Side-chain swaps in a minibinder against a YbaK domain protein

The target was a YbaK/aminoacyl-tRNA synthetase-associated domain-containing protein from Hyphomicrobiales, possibly a single domain of it, with the sequence: MIFTSNELLAFLKDHGILAKTYEHPPVHTVEESRELRGDIPGVHTKNLFLRDAKRNFYLVVTGESTKINLKSLGPKIGANGKLSFAAPDALNDVLGIQPGSVSLLAAINDADKRATVVIDEALLAENPINCHPLTNTRTTSLSKDDILAFLTATGHALHYFSSSSDGGPET

The starting design was a helical minibinder of 64 residues: MKITIKELAELVEKYSPEAAGFLYQLEAFGRFTKEITEEVLEEMPEEEREIVKEVIKKFEEENQ

Co-folded model of the target and the binder:
Amino acid sequence: MIFTSNELLAFLKDHGILAKTYEHPPVHTVEESRELRGDIPGVHTKNLFLRDAKRNFYLVVTGESTKINLKSLGPKIGANGKLSFAAPDALNDVLGIQPGSVSLLAAINDADKRATVVIDEALLAENPINCHPLTNTRTTSLSKDDILAFLTATGHALHYFSSSSDGGPET
Amino acid sequence: MKITIKELAELVEKYSPEAAGFLYQLEAFGRFTKEITEEVLEEMPEEEREIVKEVIKKFEEENQ
Repeated sequence: MIFTSNELLAFLKDHGILAKTYEHPPVHTVEESRELRGDIPGVHTKNLFLRDAKRNFYLVVTGESTKINLKSLGPKIGANGKLSFAAPDALNDVLGIQPGSVSLLAAINDADKRATVVIDEALLAENPINCHPLTNTRTTSLSKDDILAFLTATGHALHYFSSSSDGGPET
Repeated sequence: MKITIKELAELVEKYSPEAAGFLYQLEAFGRFTKEITEEVLEEMPEEEREIVKEVIKKFEEENQ
């Protein structure tokens, strides 16, 4: 079943996740984006839907400003061979989402758990954490506990990685 | 020069579905290619990144 944004928000509520959702128009200019998103507290997420050489899928969630190197990420998340971005047809087949709307919350559409959800530990230290609820005209603010409850409700195991080890003490 | 990231992804897909996948995942998907910086492109593996750069370059040359 592919959830609409409203059905996802109802799912959150039904599972005791009382997250604040902000509505904003689709943004056609940079000025509009700054005005609308700049007022939402917390850290916005960057969401990567990836596959490895064996066609295993990964939904990787980190902070908007975090740089991700796919070569260094692969070993951290247990990828089989080279990581690449999943092709557009996989976005629809696995996550049931439209372009530009990849988020942690798309896991609700992955009933067969085809994607491994992997979250940056540095992101989980933030509060609130902002994700798109299946549309780019809304933003839902979640706590760490909200995210854990959500993934429990969808049946996805939570996996972690640490982005800080990419550029940290290797010196 | 005015090509959207959506239009770029459509051009790129026949050469690399993975490069198109990256473009489809950008939050700026409905915006013009000027929203793609060199820094953003470095998140892609080199082969896919080179494909995207070549398509952008060709489009810019044809629309000087």

The site centered on the target loop from K82 to A87 and the nonpolar P88, L91, P99 and V102, flanked by the basic K46, R51 and K67. The binder's second helix lay across it, with F22 on target F85, Y24 among target P88, L91 and P99, and Q25 hydrogen-bonded to the target backbone at F49. All structures and binding outcomes described here came from computational prediction, and none was measured. Each mutant was compared with the parent sequence, the best design at that point.

The E48Q mutant was predicted to bind less strongly than the starting design. E48, in the binder's fourth helix, had only grazed target K82, and glutamine made no lasting contact, while binder Y24 lost its packing on target L91. Removing a negative charge near a lysine may have been unfavorable.

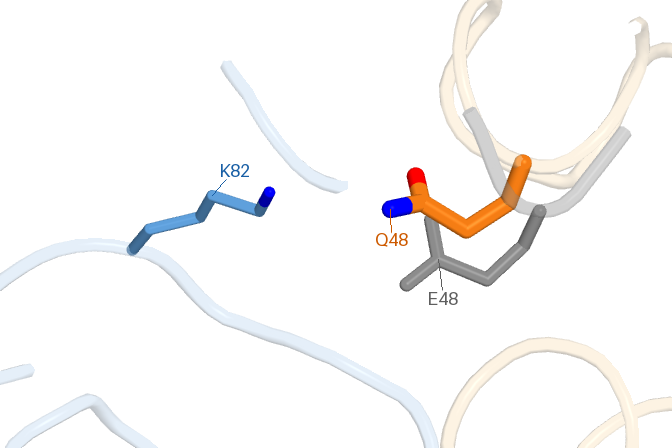
The E48Q swap near target K82, with the old side chain in gray, the new in orange and target residues in blue. Here and below, any dashes link polar atoms that lie close in one sampled model; the description keeps to bonds found in a majority of the models.

After Y24F/A28S, the binder showed a large predicted loss in affinity. F24 kept the tyrosine's contacts with target P88, P99 and G100 but not L91, and the new loop serine met target V102. The binder shifted on the site, losing links to target H132 and K46. Either swap could have been responsible.

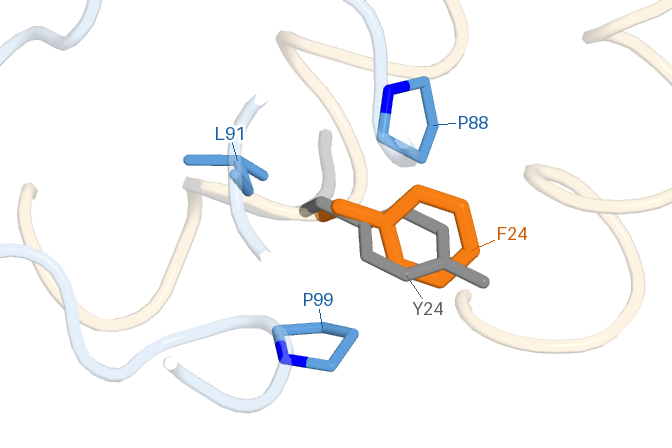
The Y24F swap with target P88, L91 and P99.

With P45N, recognition of the target was predicted to improve. The proline, in the loop before the binder's fourth helix, had rested on target L70. Asparagine instead lay against target K82 and hydrogen-bonded to S84 and the backbone of L83. Its amide could pair with the polar edge of this loop as proline could not, which plausibly outweighed the lost contacts with target L91 and H132. This mutant became the parent sequence.

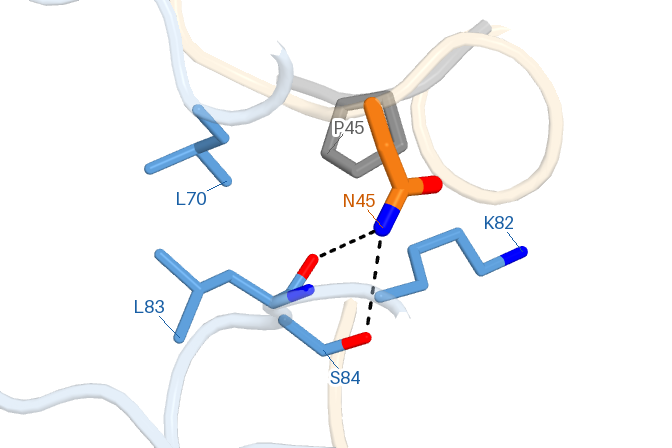
The P45N swap with target L70, K82, L83 and S84.

Introduced into the new parent, Y24F/K34E gave a computed affinity that was severely compromised. Binder loop position 34 had no stable contact before or after. F24 still sat on target P88 and P99, but its backbone hydrogen bond to G100 was gone, and the binder moved, drawing its E18 off target S84 and F85. Two poor mutants now shared Y24F, which suggested that the hydroxyl mattered, although neither isolated it.

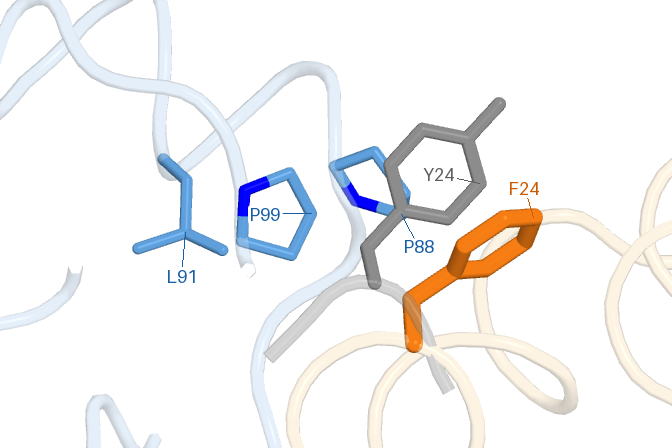
The Y24F swap beside target P88, L91 and P99.

With T33D/E54R included, the binder was expected to underperform the parent sequence by a wide margin. No reliable binding arrangement emerged. Neither T33, in a binder loop, nor E54, in the fourth helix, had made steady contact with the target, so the contacts did not explain the loss.

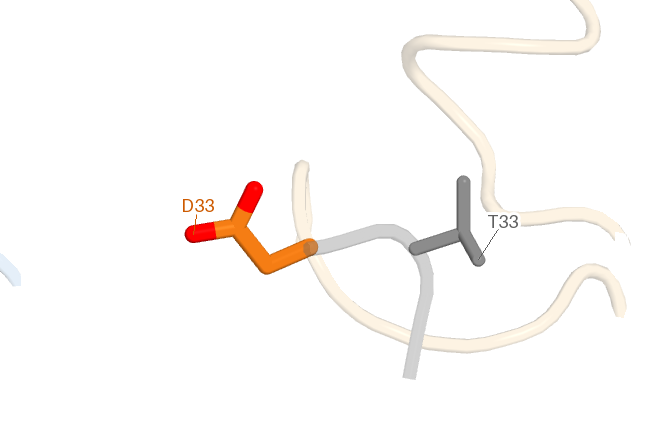
The T33D swap, with no target residue near enough to be drawn.

When E48Q was introduced into the parent carrying N45, predicted binding was greatly weakened. Here binder E48 had been hydrogen-bonded to target S84, and with glutamine the complex could not be modelled with confidence. Since the two side chains are nearly the same size, the charged carboxylate seemed to be what counted.

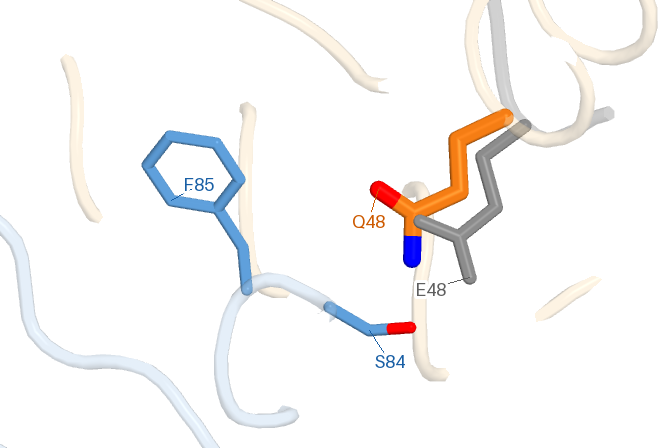
The E48Q swap with target S84 and F85, the mutant overlaid on the earlier design's pose.

The P17A/M44A mutant was predicted to bind more strongly. Both positions were peripheral: residue 17, in the binder's second helix, brushed target A87 and P88 before and after, while loop residue 44 still skimmed F85 and now also L70. The main changes lay elsewhere. Binder A28 gained a backbone hydrogen bond with target H28, and binder E48 exchanged its hydrogen bond to target S84 for packing there and a bond to the F85 backbone. The alanines may have let the binder settle more closely, but their contributions could not be separated. Both were carried forward, together with N45, in the new parent sequence.

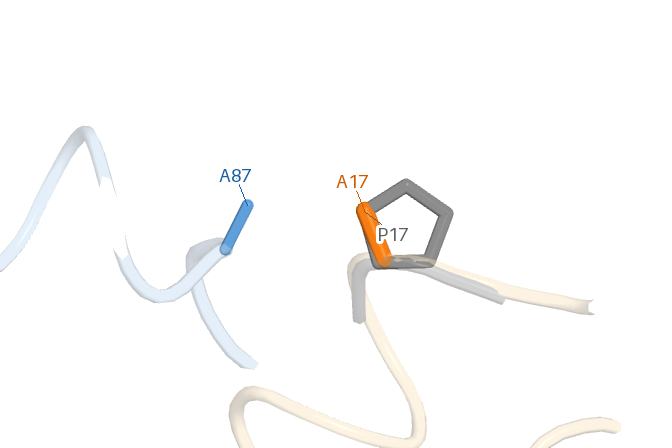
The P17A swap beside target A87.

After E43D, the binder showed approximate parity with the parent sequence in predicted affinity. E43, in its third helix, had formed a salt bridge with target K46 and a hydrogen bond to the I68 backbone. The shorter aspartate kept only the interaction with K46, and binder A28 lost its bond to target H28. Preserving the charge pair appeared sufficient, and the parent was retained.

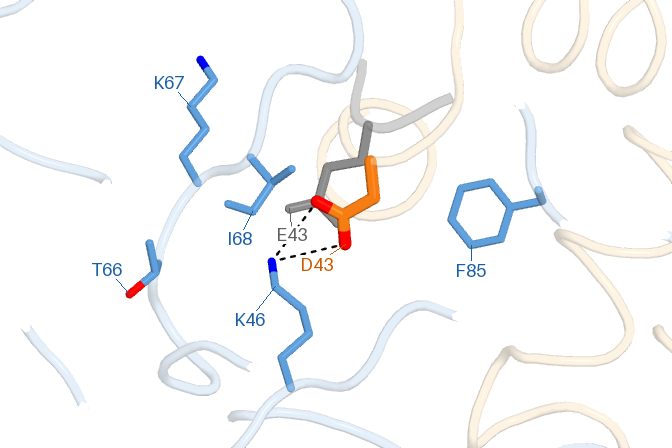
The E43D swap with target K46, T66, K67, I68 and F85.

With G21M, recognition of the target was predicted to deteriorate sharply. G21, in the binder's second helix, had lightly touched the target stretch from F85 to P88, and the mutant found no dependable placement. Glycine presumably allowed a close approach that left no room for methionine.

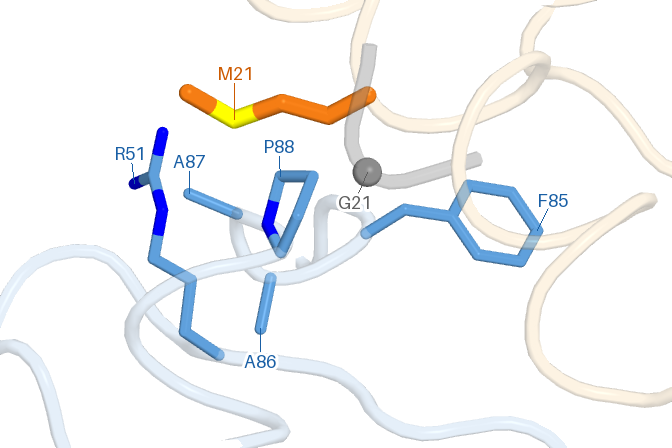
The G21M swap with target R51, F85, A86, A87 and P88.

Introduced into the binder, E48H gave a much lower computed affinity. The glutamate had packed against target S84 and F85 and bonded to the F85 backbone, whereas histidine only grazed S84. Binder N45 also lost its hydrogen bond to S84. A rigid, largely neutral ring was apparently a poor substitute for a flexible carboxylate.

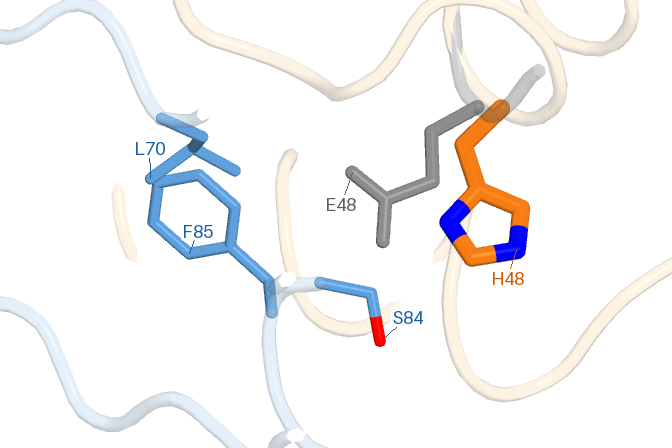
The E48H swap with target L70, S84 and F85.

As long as F22L/E27K was included, the binder was expected to fall far short of the parent sequence. Binder F22 had packed on target F85 and the loop residue E27 on target H28, and the mutant had no trustworthy bound structure. The loss of aromatic packing, the charge reversal or both could have been the cause.

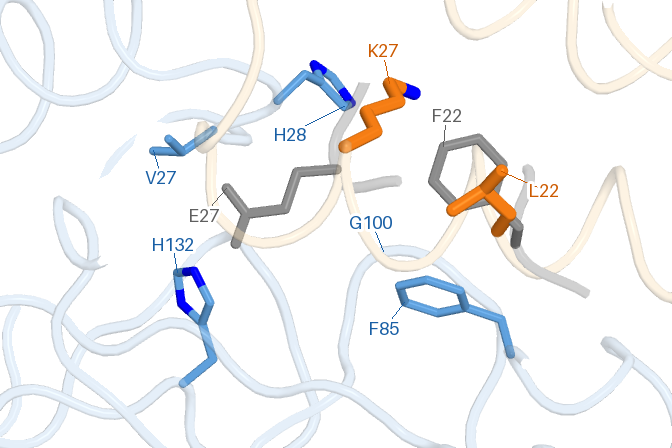
The F22L and E27K swaps with target V27, H28, F85, G100 and H132.

When A20I/N45V was introduced, modelled binding was severely weakened. Binder A20 had rested on target P88 and N45 had bonded to target L83 and S84, but the mutant could not be placed reliably. Valine cannot reproduce the amide's hydrogen bonds, and isoleucine may have crowded P88, though the two effects were not distinguished.

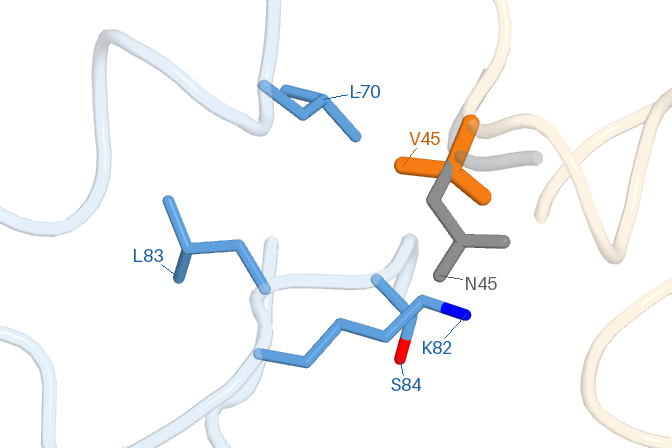
The N45V swap with target L70, K82, L83 and S84.

The E48I mutant was predicted to bind far less strongly. Isoleucine still packed on target F85 but lost the backbone hydrogen bond and the contact with S84. The binder also lost its hydrogen bonds to target H28 and the salt bridge from its E47 to target K82. Nonpolar packing alone did not seem able to replace the glutamate.

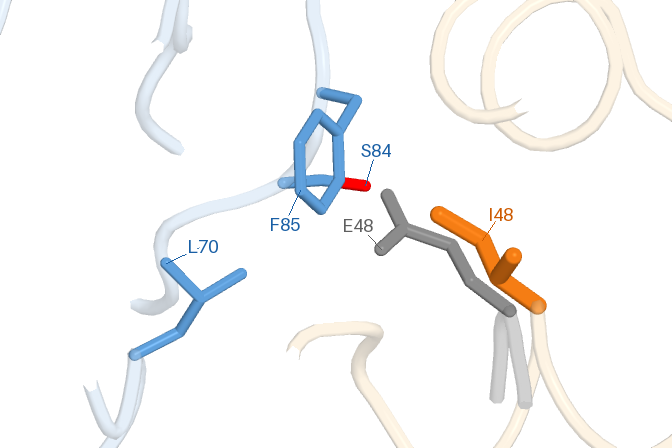
The E48I swap with target L70, S84 and F85.

After E18R, the binder showed a predicted loss in affinity. E18, in its second helix, had formed a salt bridge with target R51 and lain against S84 and F85. Arginine kept only the contact with R51, now setting one positive charge beside another. The likely repulsion may also explain why binder N45 and E48 lost hydrogen bonds to target S84 and F85.

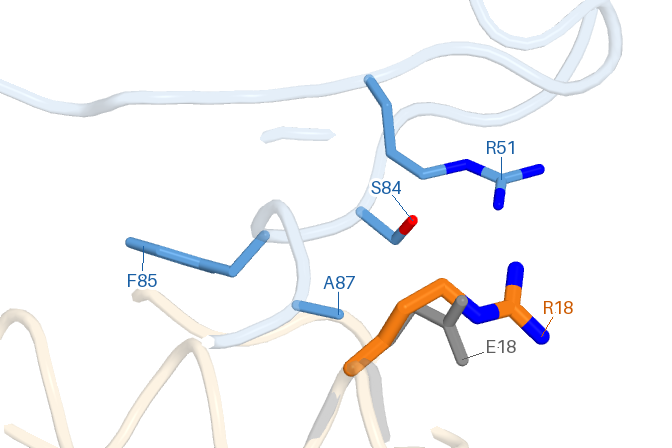
The E18R swap with target R51, S84, F85 and A87.

With R31V/E48H, recognition of the target was expected to deteriorate greatly. Binder R31, in a loop, had hydrogen-bonded to target H28 and paired with target E32, whereas valine made no persistent contact. Histidine at binder position 48 again only brushed target S84. Because E48H alone had caused a large loss, the cost of removing the arginine remained unknown.

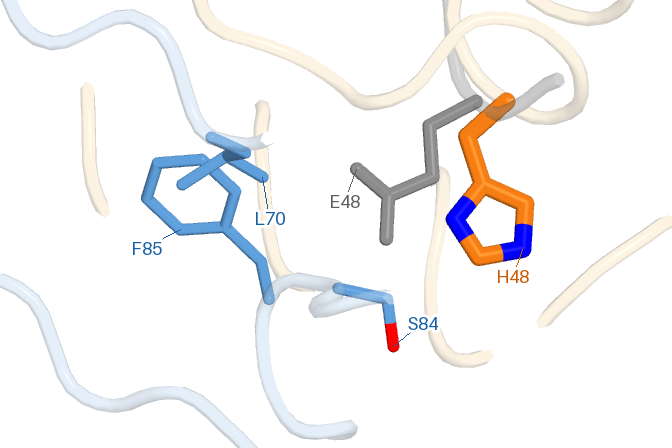
The E48H swap beside target L70, S84 and F85.

Introduced into the binder, F22Y gave a predicted affinity that was heavily compromised. Tyrosine packed on target F85 as phenylalanine had, but binder N45 and E48 lost contacts with target S84, and binder R31 lost its hydrogen bond to target H28. The added hydroxyl may have been hard to accommodate in this nonpolar contact, disturbing the surrounding fit.

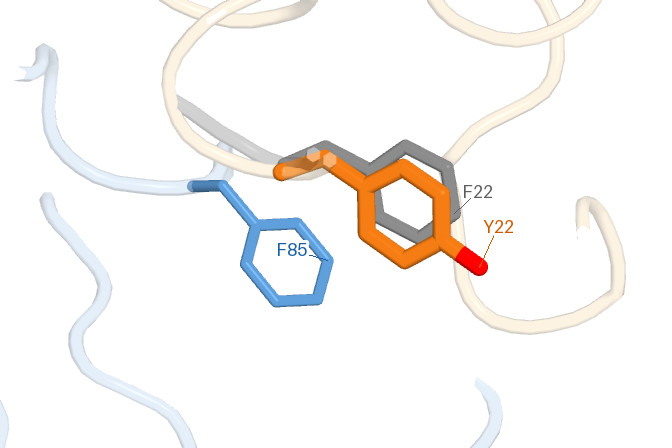
The F22Y swap with target F85.

With A28L included, the binder was expected to track the parent sequence closely. The loop alanine had made a backbone hydrogen bond with target H28, while leucine only skimmed target H28 and T29. Hydrogen bonds from binder R31 to target H28 and from binder E43 to target I68 also disappeared, suggesting that these outer contacts were dispensable. The swap was not kept.

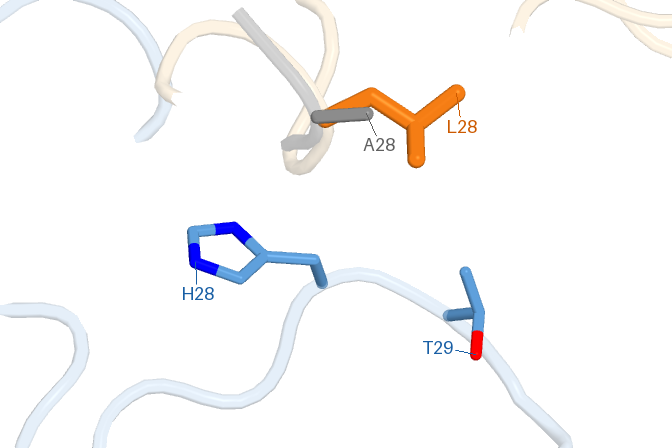
The A28L swap with target H28 and T29.

When G21F was introduced into the parent sequence, predicted binding was drastically weakened. As with methionine, no convincing complex formed once the glycine facing target F85 to P88 was replaced. The aromatic ring was probably too bulky for the gap.

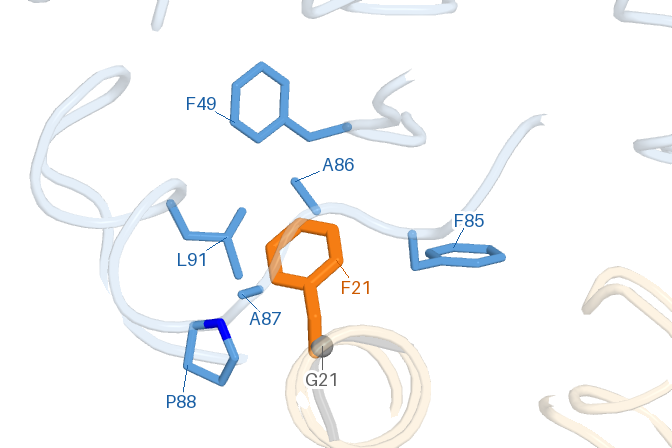
The G21F swap with target F49, F85, A86, A87, P88 and L91, the mutant overlaid on the earlier design's pose.

The best design overall was P17A/M44A/P45N, which had a confidently modelled interface and was predicted to bind far better than the starting design. Its sequence was: MKITIKELAELVEKYSAEAAGFLYQLEAFGRFTKEITEEVLEEANEEEREIVKEVIKKFEEENQ

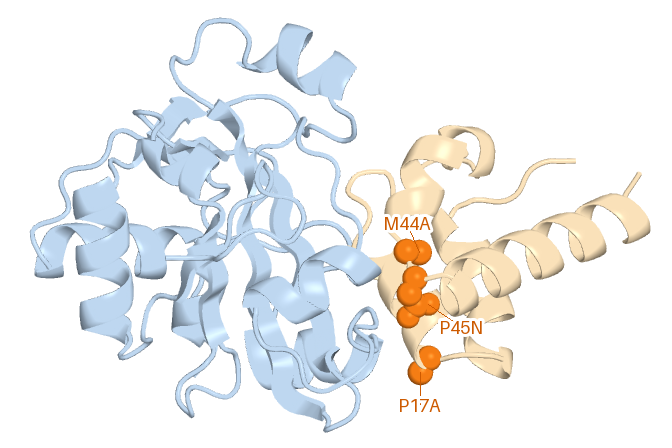
The final complex, with the target in pale blue, the binder in pale orange and the side chains that differ from the start as orange spheres.

Taken together, the predictions favored a close fit against the target from K82 to P88. On the binder, this meant glycine at 21, phenylalanine at 22 against target F85, asparagine at 45 to bond with target L83 and S84, glutamate at 48 beside target S84 and F85, and an acid at 18 opposite target R51. Binder Y24 on target P88 and P99 appeared worth keeping, although it was changed only in double mutants, and the alanines at 17 and 44 were favored as a pair. Binder Q25 anchored the helix at target F49 but was never varied. The edges were more tolerant, accepting either acid at binder position 43 opposite target K46, and alanine or leucine at 28. The predictions argued against bulk at binder position 21, a hydroxyl at 22, a positive charge facing target R51, and any of the tested replacements for the carboxylate at 48.